Reading the interface of a minibinder against GreA

A phenylalanine on a loop, with acidic residues close by on either side, is the landmark of this site on transcription elongation factor GreA. The site also takes in hydrophobic strand residues and several serines. The binder has 63 residues in three helices. All structures and outcomes here are computed predictions, not measurements.

Target sequence: MAEKKNILTYEGLKQLEDELQDLKVNKRKEVSQKIKEAREQGDLSENAEYDAAKDEQRDIEARIEEIDKILKNAEVVVEDEVDVDTVNIGCLVRILDMEFNDELEYKIVGSTEANSLKGKISNESPVGKALIGARKDDVIEIEINGNSFKYKVLEIQKSN

Starting binder: SLFMEVLNFGVRLMRSVSDKDREGKRAVYRLINLVLFAWDNPEFLKKIFRRFKKLMKEIRARQ

In silico complex, binder last:
């Protein structure tokens, strides 16, 4: 039975370790204080504020457990060995959204590091998978449930 | 799946925006891009879905 490893860049590993430390050292205390303050107001709108703090606490603990599992199965890709002739994990890629001609820039990472708001896309996502192996000036097309999305690769760089 | 639900919502919203409101269509399309990149990440997809709803209200408010 094949065992799936979590593919991480060195930067991704460091970020997960820093997040884990922050969650264990800081976030637990902060949410515990929020819960205490919600309860101390007595006749508060107790369901909303208290419930939100309890949900946050649950999410913190779940995230800690998730990161621990990711790190136990991690396989690190050495970014200095990345070939920039084609798109691969560890590349910084500038692409053109061909519908509105917007330029987008993303680092290709493993699923566990993905965060589109921070410019990191998963190599397993529909767009990321289609980009893997593409060369400069290639146009990739993704079709999902009758909807077509086209992107042009403008530039491929090593990621820092 | 949540991915398909959020994607379909975004596409329907995109189609409902007036062709004269290019800025609104572009904003919706950018969220559709985030959905495509978020693939199978439920918590992120939920955040994107909330942003779709906020954007829809903003677009409707200026029509």
């Amino acid at each position: 039975m094949a065992e799936k490893k979590n593919i991480l860049t060195y930067e991704g590993l460091k970020q997960l370790e820093d997040e884990l430390q922050d969650l264990k050292v800081n976030k637990r205390k902060e949410v515990s204080q929020k819960i205490k303050e919600a309860r101390e107001q007595g006749d508060l709108s107790e369901n909303a504020e208290y419930d939100a703090a309890k949900d946050e606490q649950r999410d913190i603990e779940a995230r800690i457990e998730e990161i621990d599992k990711i790190l136990k199965n991690a396989e690190v890709v050495v970014e200095d060995e990345v070939d920039v002739d084609t798109v691969n994990i560890g590349c910084l890629v500038r692409i053109l959204d061909m519908e509105f001609n917007d330029e987008l820039e993303y680092k290709i990472v493993g699923s566990t590091e993905a965060n589109s708001l921070k410019g990191k896309i998963s190599n397993e996502s529909p767009v990321g998978k289609a980009l893997i192996g593409a060369r400069k000036d290639d146009v990739i097309e993704i079709e999902i449930n009758g909807n077509s999305f086209k992107y042009k690769v403008l530039e491929i760089q090593k990621s820092n | 799946s949540l991915f398909m639900e959020v994607l379909n919502f975004g596409v329907r919203l995109m189609r409902s925006v007036s062709d004269k409101d290019r800025e609104g269509k572009r904003a919706v399309y950018r969220l559709i891009n985030l959905v495509l990149f978020a693939w199978d990440n439920p918590e992120f997809l939920k955040k994107i879905f909330r942003r779709f709803k906020k954007l829809m209200k903003e677009i409707r408010a200026r029509q």

Each candidate is compared with the reference, the best design so far, which is initially the starting binder. Residues belong to the binder unless marked as the target's.

Q: With F to W at position 3 and R to E at position 26, would binding suffer?

A: Yes, predicted binding would suffer. R26 lies against target F100 and forms a salt bridge with target D102, which glutamate might repel. The candidate cannot be placed reliably, so either mutation could be responsible.

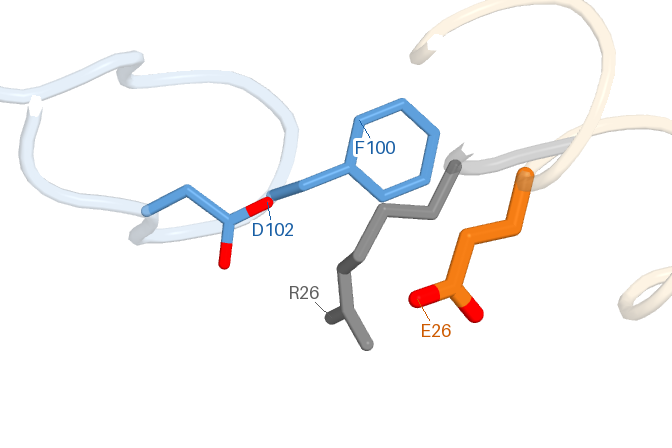
R to E at position 26 beside target F100 and D102, with the old side chain gray, the new one orange and target residues blue. Throughout, dashed lines are the polar contacts of just the one model drawn; the text follows the consensus of the predictions, so the two can differ.

Q: Is binding gained or reduced with F to L at position 3, L to A at 34 and L to K at 36?

A: Greatly reduced, in the prediction. No dependable bound arrangement emerges. L36 rests on target F149, where a charged lysine is plausibly unwelcome.

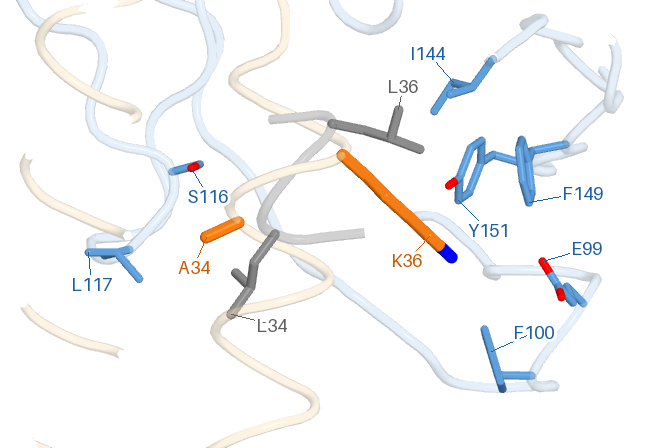
L to K at position 36 and L to A at 34, with target S116, L117 and F149.

Q: Do A to S at position 38, F to V at 44 and R to V at 51 compromise recognition?

A: No, predicted recognition improves. A38 only grazes target S116, whereas serine adds a hydroxyl and hydrogen-bonds to it. V44 keeps phenylalanine's contact with target L117 but not target S116, and position 51 makes no lasting contact either way. The new bond may explain the gain, and all three mutations enter the reference.

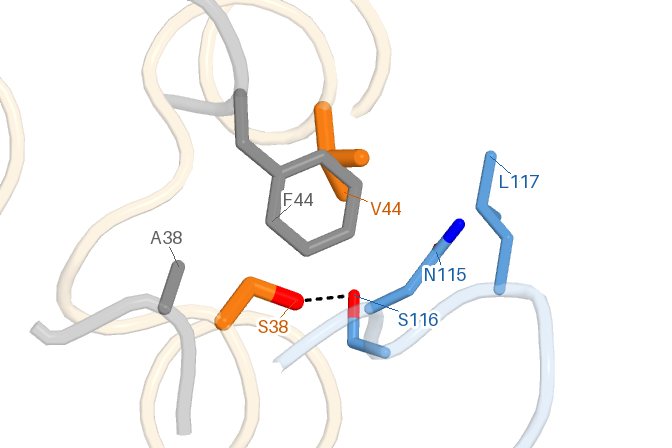
F to V at position 44 and A to S at 38, with target N115, S116 and L117.

Q: With Y to F at position 29 and W to E at 39, would binding suffer?

A: No, predicted binding would actually improve. F29 keeps tyrosine's contacts with target D97, E99 and F100 and also reaches target F149. W39 lies against target E124, S125 and P126; glutamate stays beside target E124 and hydrogen-bonds to target S111 and S122, whose hydroxyls probably suit a carboxylate. Both mutations carry forward.

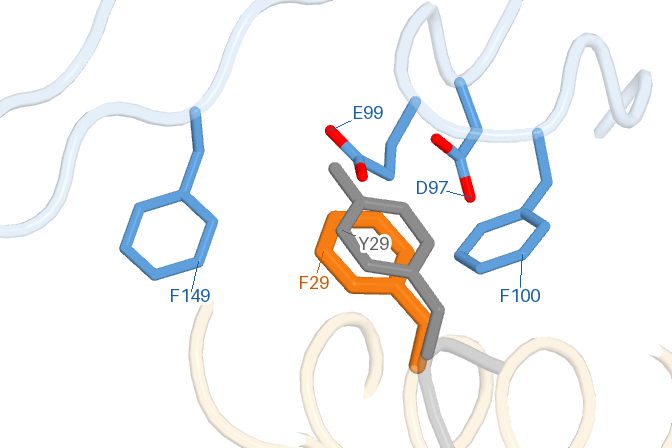
Y to F at position 29, with target D97, E99, F100 and F149.

Q: Is binding gained or reduced with R to L at position 22 and K to M at 47?

A: Reduced, as modelled. Leucine nearly loses arginine's contact with target F100, while methionine, like lysine, meets target L117. The contacts do not settle the cause.

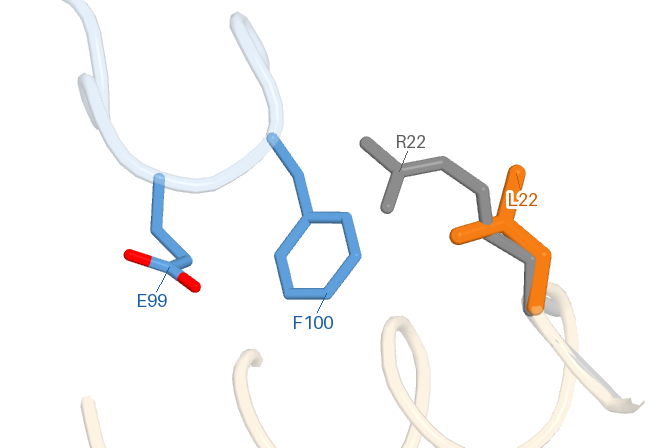
R to L at position 22, with target E99 and F100.

Q: Do V to W at position 11 and L to H at 34 compromise recognition?

A: Yes, predicted recognition is badly compromised. W11 keeps target N147 and adds target F149, while H34 shifts its packing from target S116 to target L117. Elsewhere R15 loses its hydrogen bond to target N147 and K47 leaves target L117, suggesting that the new rings disturb the fit.

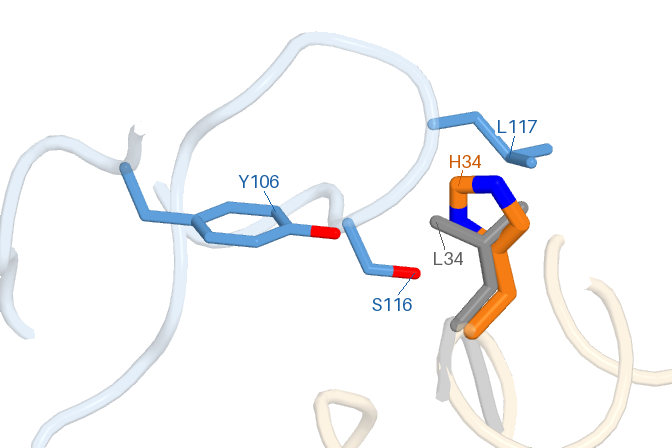
L to H at position 34, with target Y106, S116 and L117.

Q: With R to L at position 30 and L to E at 34, would binding suffer?

A: Yes, predicted binding would suffer greatly. L30 touches target D102 but cannot replace arginine's salt bridge, and E34 gives up leucine's contacts with target S116. Hydrogen bonds to target S122 and S125 also disappear.

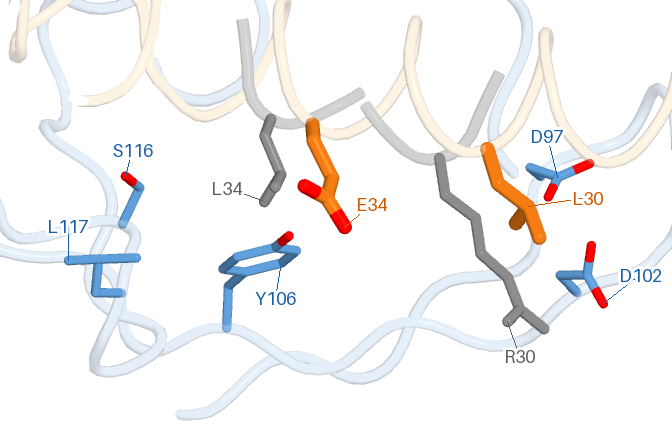
L to E at position 34 and R to L at 30, with target D102 and S116.

Q: Is binding gained or reduced with N to D at position 8, R to A at 22 and L to I at 36?

A: Neither; predicted binding is about unchanged, and the reference stays. D8 loses a hydrogen bond to target N145, and A22 falls short of target F100. I36 keeps target F149 and trades a backbone hydrogen bond with target V127 for packing. New contacts elsewhere may offset the losses.

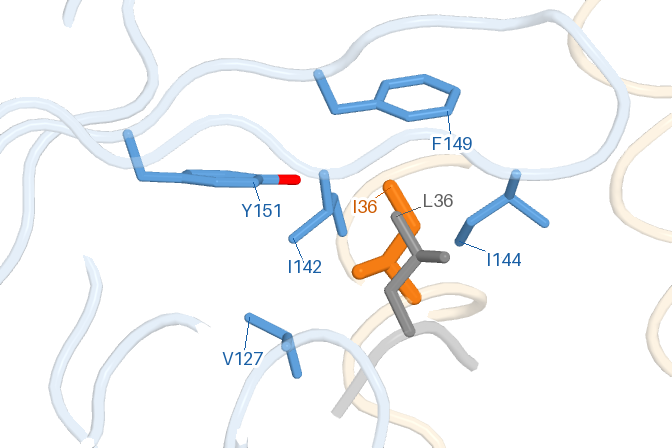
L to I at position 36, with target V127 and F149.

Q: Do K to L at position 25 and R to F at 26 compromise recognition?

A: Yes, severely, in the prediction. K25 and R26 both lean on target F100, and R26 pairs with target D102. Removing two positive charges beside this acidic patch is a likely cost, though the candidate's placement is uncertain.

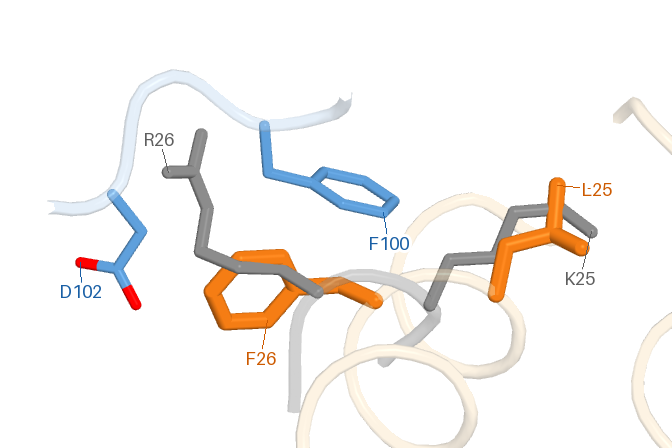
R to F at position 26 and K to L at 25, with target F100 and D102.

Q: With L to G at position 36 and F to L at 37, would binding suffer?

A: Yes, modelled binding would fall sharply. L36 meets target F149, and F37 sits among target I95, L104, Y106, I121, V127 and Y151. Glycine removes a side chain and may loosen the helix, but no trustworthy complex is available to confirm this.

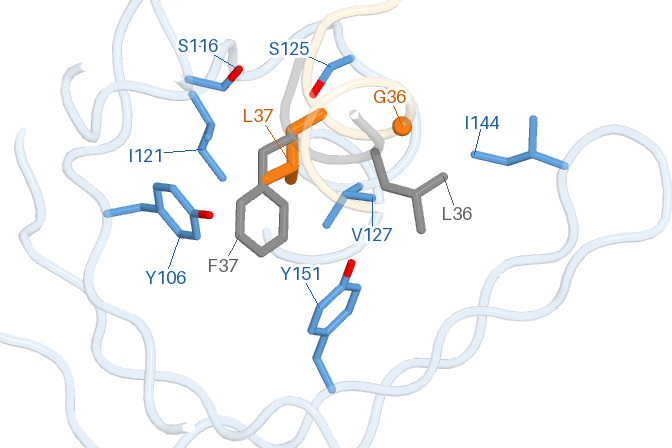
F to L at position 37 and L to G at 36, with target Y106, I121 and V127.

Q: Is binding gained or reduced with L to F at position 36 and F to Y at 37?

A: Much reduced, as computed. F36 spreads over target V127, I144 and F149, while Y37 retains only target Y106 and I121. F3 and M4 both lose target I144, so the added bulk may displace the first helix.

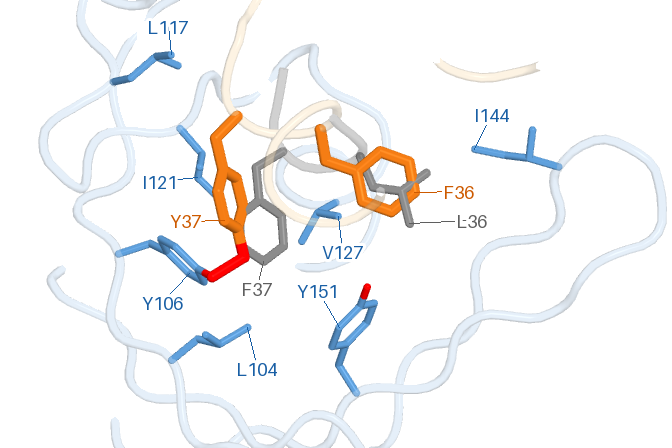
F to Y at position 37 and L to F at 36, with target Y106, I121, V127 and I144.

Q: Do F to S at position 3 and K to M at 47 compromise recognition?

A: Yes, predicted recognition drops steeply. Small, polar serine loses the ring's packing against target P126 and I144, while M47 still meets target L117. The earlier candidate with M47 suffers less, which points tentatively to position 3.

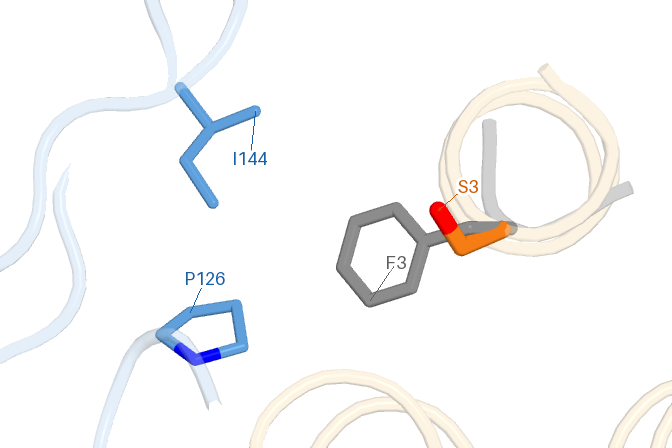
F to S at position 3, with target P126 and I144.

Q: With L to P at position 34 and V to I at 44, would binding suffer?

A: Yes, predicted binding would suffer heavily. I44 keeps target L117, and P34 keeps the backbone hydrogen bond to target S116 but not the packing. Proline may distort the second helix, consistent with F37 losing its backbone bond to target S125.

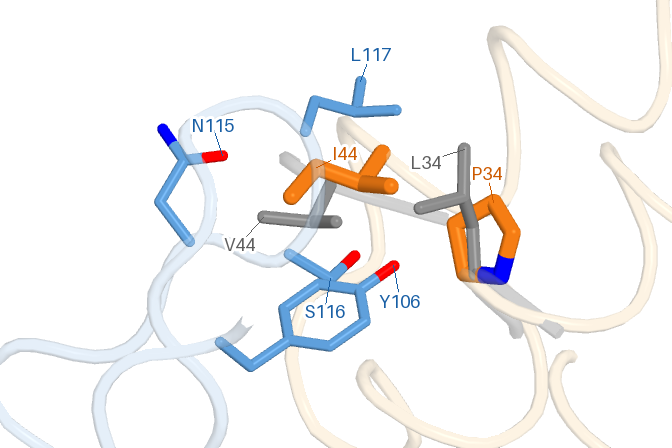
V to I at position 44 and L to P at 34, with target S116 and L117.

Q: Is binding gained or reduced with V to F at position 11 and N to R at 33?

A: Strongly reduced, in the prediction. R33 replaces hydrogen bonds to target D97 and Y151 with salt bridges to target D97 and D102, and F11 adds target F149. Yet F3 and M4 lose target I144, so larger side chains may win local contacts at the expense of overall fit.

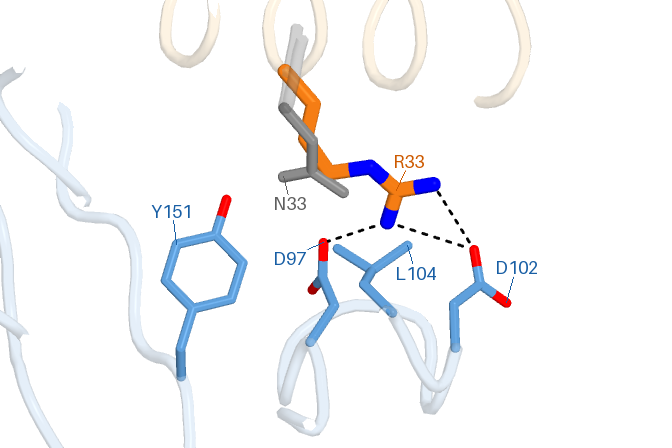
N to R at position 33, with target D97, D102, L104 and Y151.

Q: Do R to W at position 22 and I to R at 48 compromise recognition?

A: Yes, modelled recognition is far poorer. W22 only brushes target F100, where arginine packs. R48 keeps target L117 and hydrogen-bonds to target S116, but L34 loses its backbone bond to that serine, perhaps through competition.

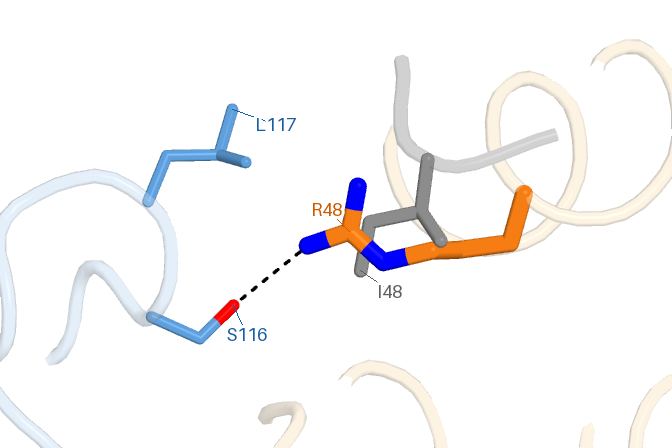
I to R at position 48, with target S116 and L117.

Q: With R to K at position 15 and K to E at 25, would binding suffer?

A: Yes, predicted binding would be far weaker. The shorter K15 loses the hydrogen bond to target N147. E25 still touches target F100 but brings negative charge toward an acidic loop, which may be unfavorable. Bonds to target S111, S125 and V127 also vanish.

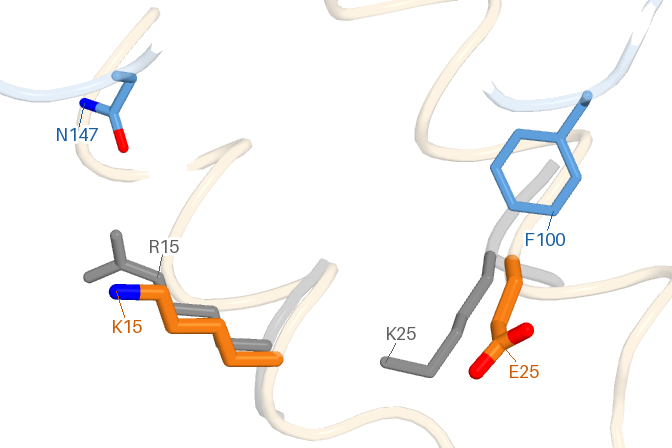
K to E at position 25 and R to K at 15, with target F100 and N147.

Q: Is binding gained or reduced with F to P at position 3, R to K at 22 and K to A at 25?

A: Greatly reduced, as modelled. P3 abandons target P126 and I144. K22 scarcely reaches target F100, though A25 still does. M4 and N8 lose target N145 while V11 and M14 gain target F149, suggesting that the first helix shifts.

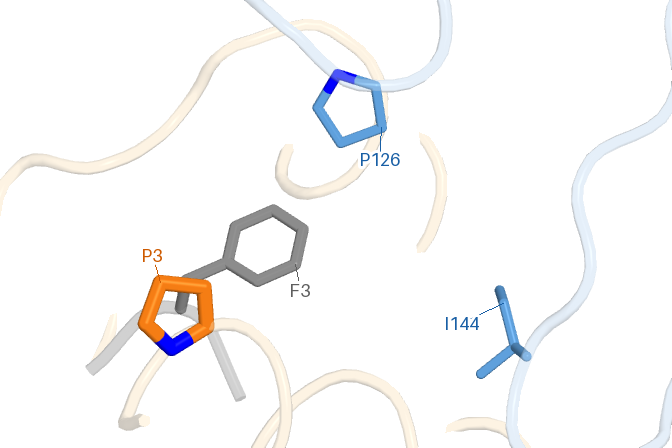
F to P at position 3, with target P126 and I144.

Q: Do K to W at position 25, S to L at 38 and E to K at 39 compromise recognition?

A: Yes, predicted recognition is severely compromised, and the bound geometry is unclear. K25 rests on target F100, S38 bonds to target S116, and E39 to target S111 and S122. Neither a leucine nor a lysine side chain accepts hydrogen bonds, so this network probably breaks.

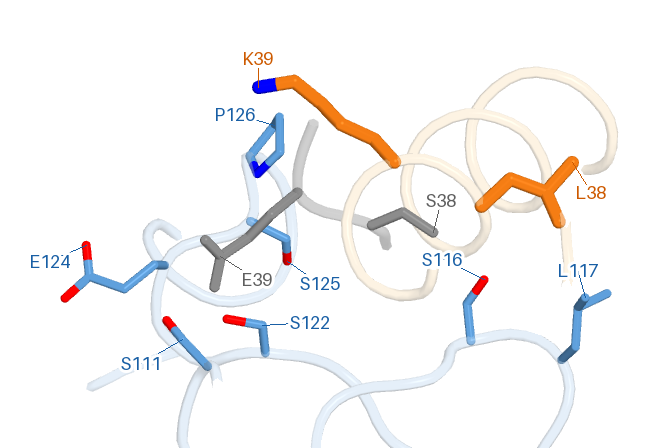
E to K at position 39 and S to L at 38, overlaid on the reference's pose, with target S111, S116 and S122.

Q: With F to A at position 37 and V to R at 51, would binding suffer?

A: No, predicted binding would actually improve, and this candidate becomes the reference. A37 sheds most of the ring's contacts, keeping target Y106 and the backbone bond to target S125. R51 now grazes target L117, and N33 gains target L104. The contacts do not readily explain the improvement.

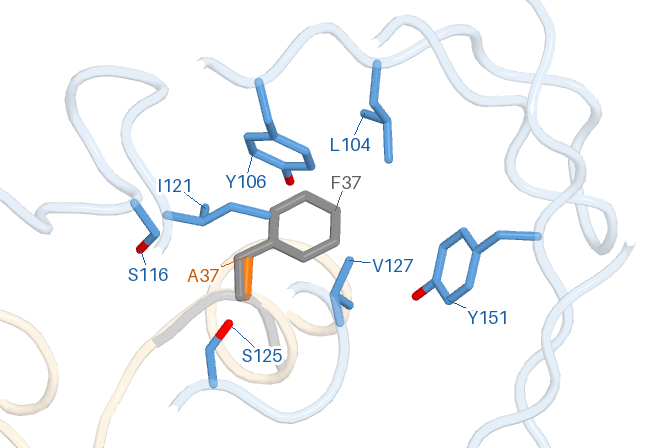
F to A at position 37, with target L104, Y106 and S125.

The best design ranks far above the start in predicted binding. It carries Y to F at position 29, F to A at 37, A to S at 38, W to E at 39 and F to V at 44, with arginine back at 51.

Final binder: SLFMEVLNFGVRLMRSVSDKDREGKRAVFRLINLVLASEDNPEVLKKIFRRFKKLMKEIRARQ

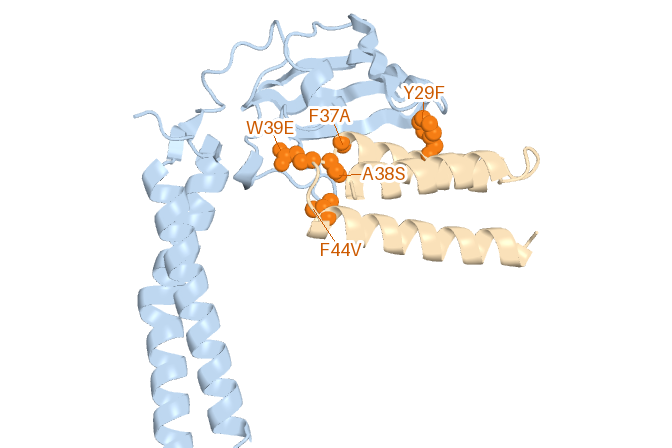
The final complex, with the target pale blue, the binder pale orange and side chains that differ from the start as orange spheres.

The predictions favor a binder that surrounds target F100 with K25, R26 and F29 and offers target D102 arginines at 26 and 30. They favor hydrophobic F3, M4 and L7 against target I144, aliphatic residues at 32 and 36 against target F149, and V44, K47 and I48 around target L117. Polar partners complete the interface: R15 for target N147, N33 for target D97 and Y151, and S38 and E39 for the target's serines. Position 37 needs no large ring, since alanine serves.

Because the mutations come in groups, the cautions are inferences. The predictions disfavor acidic residues at 25 or 26, prolines in the contacting helices, replacing L34, and extra bulk at 11, 33 or 36, even when it adds contacts.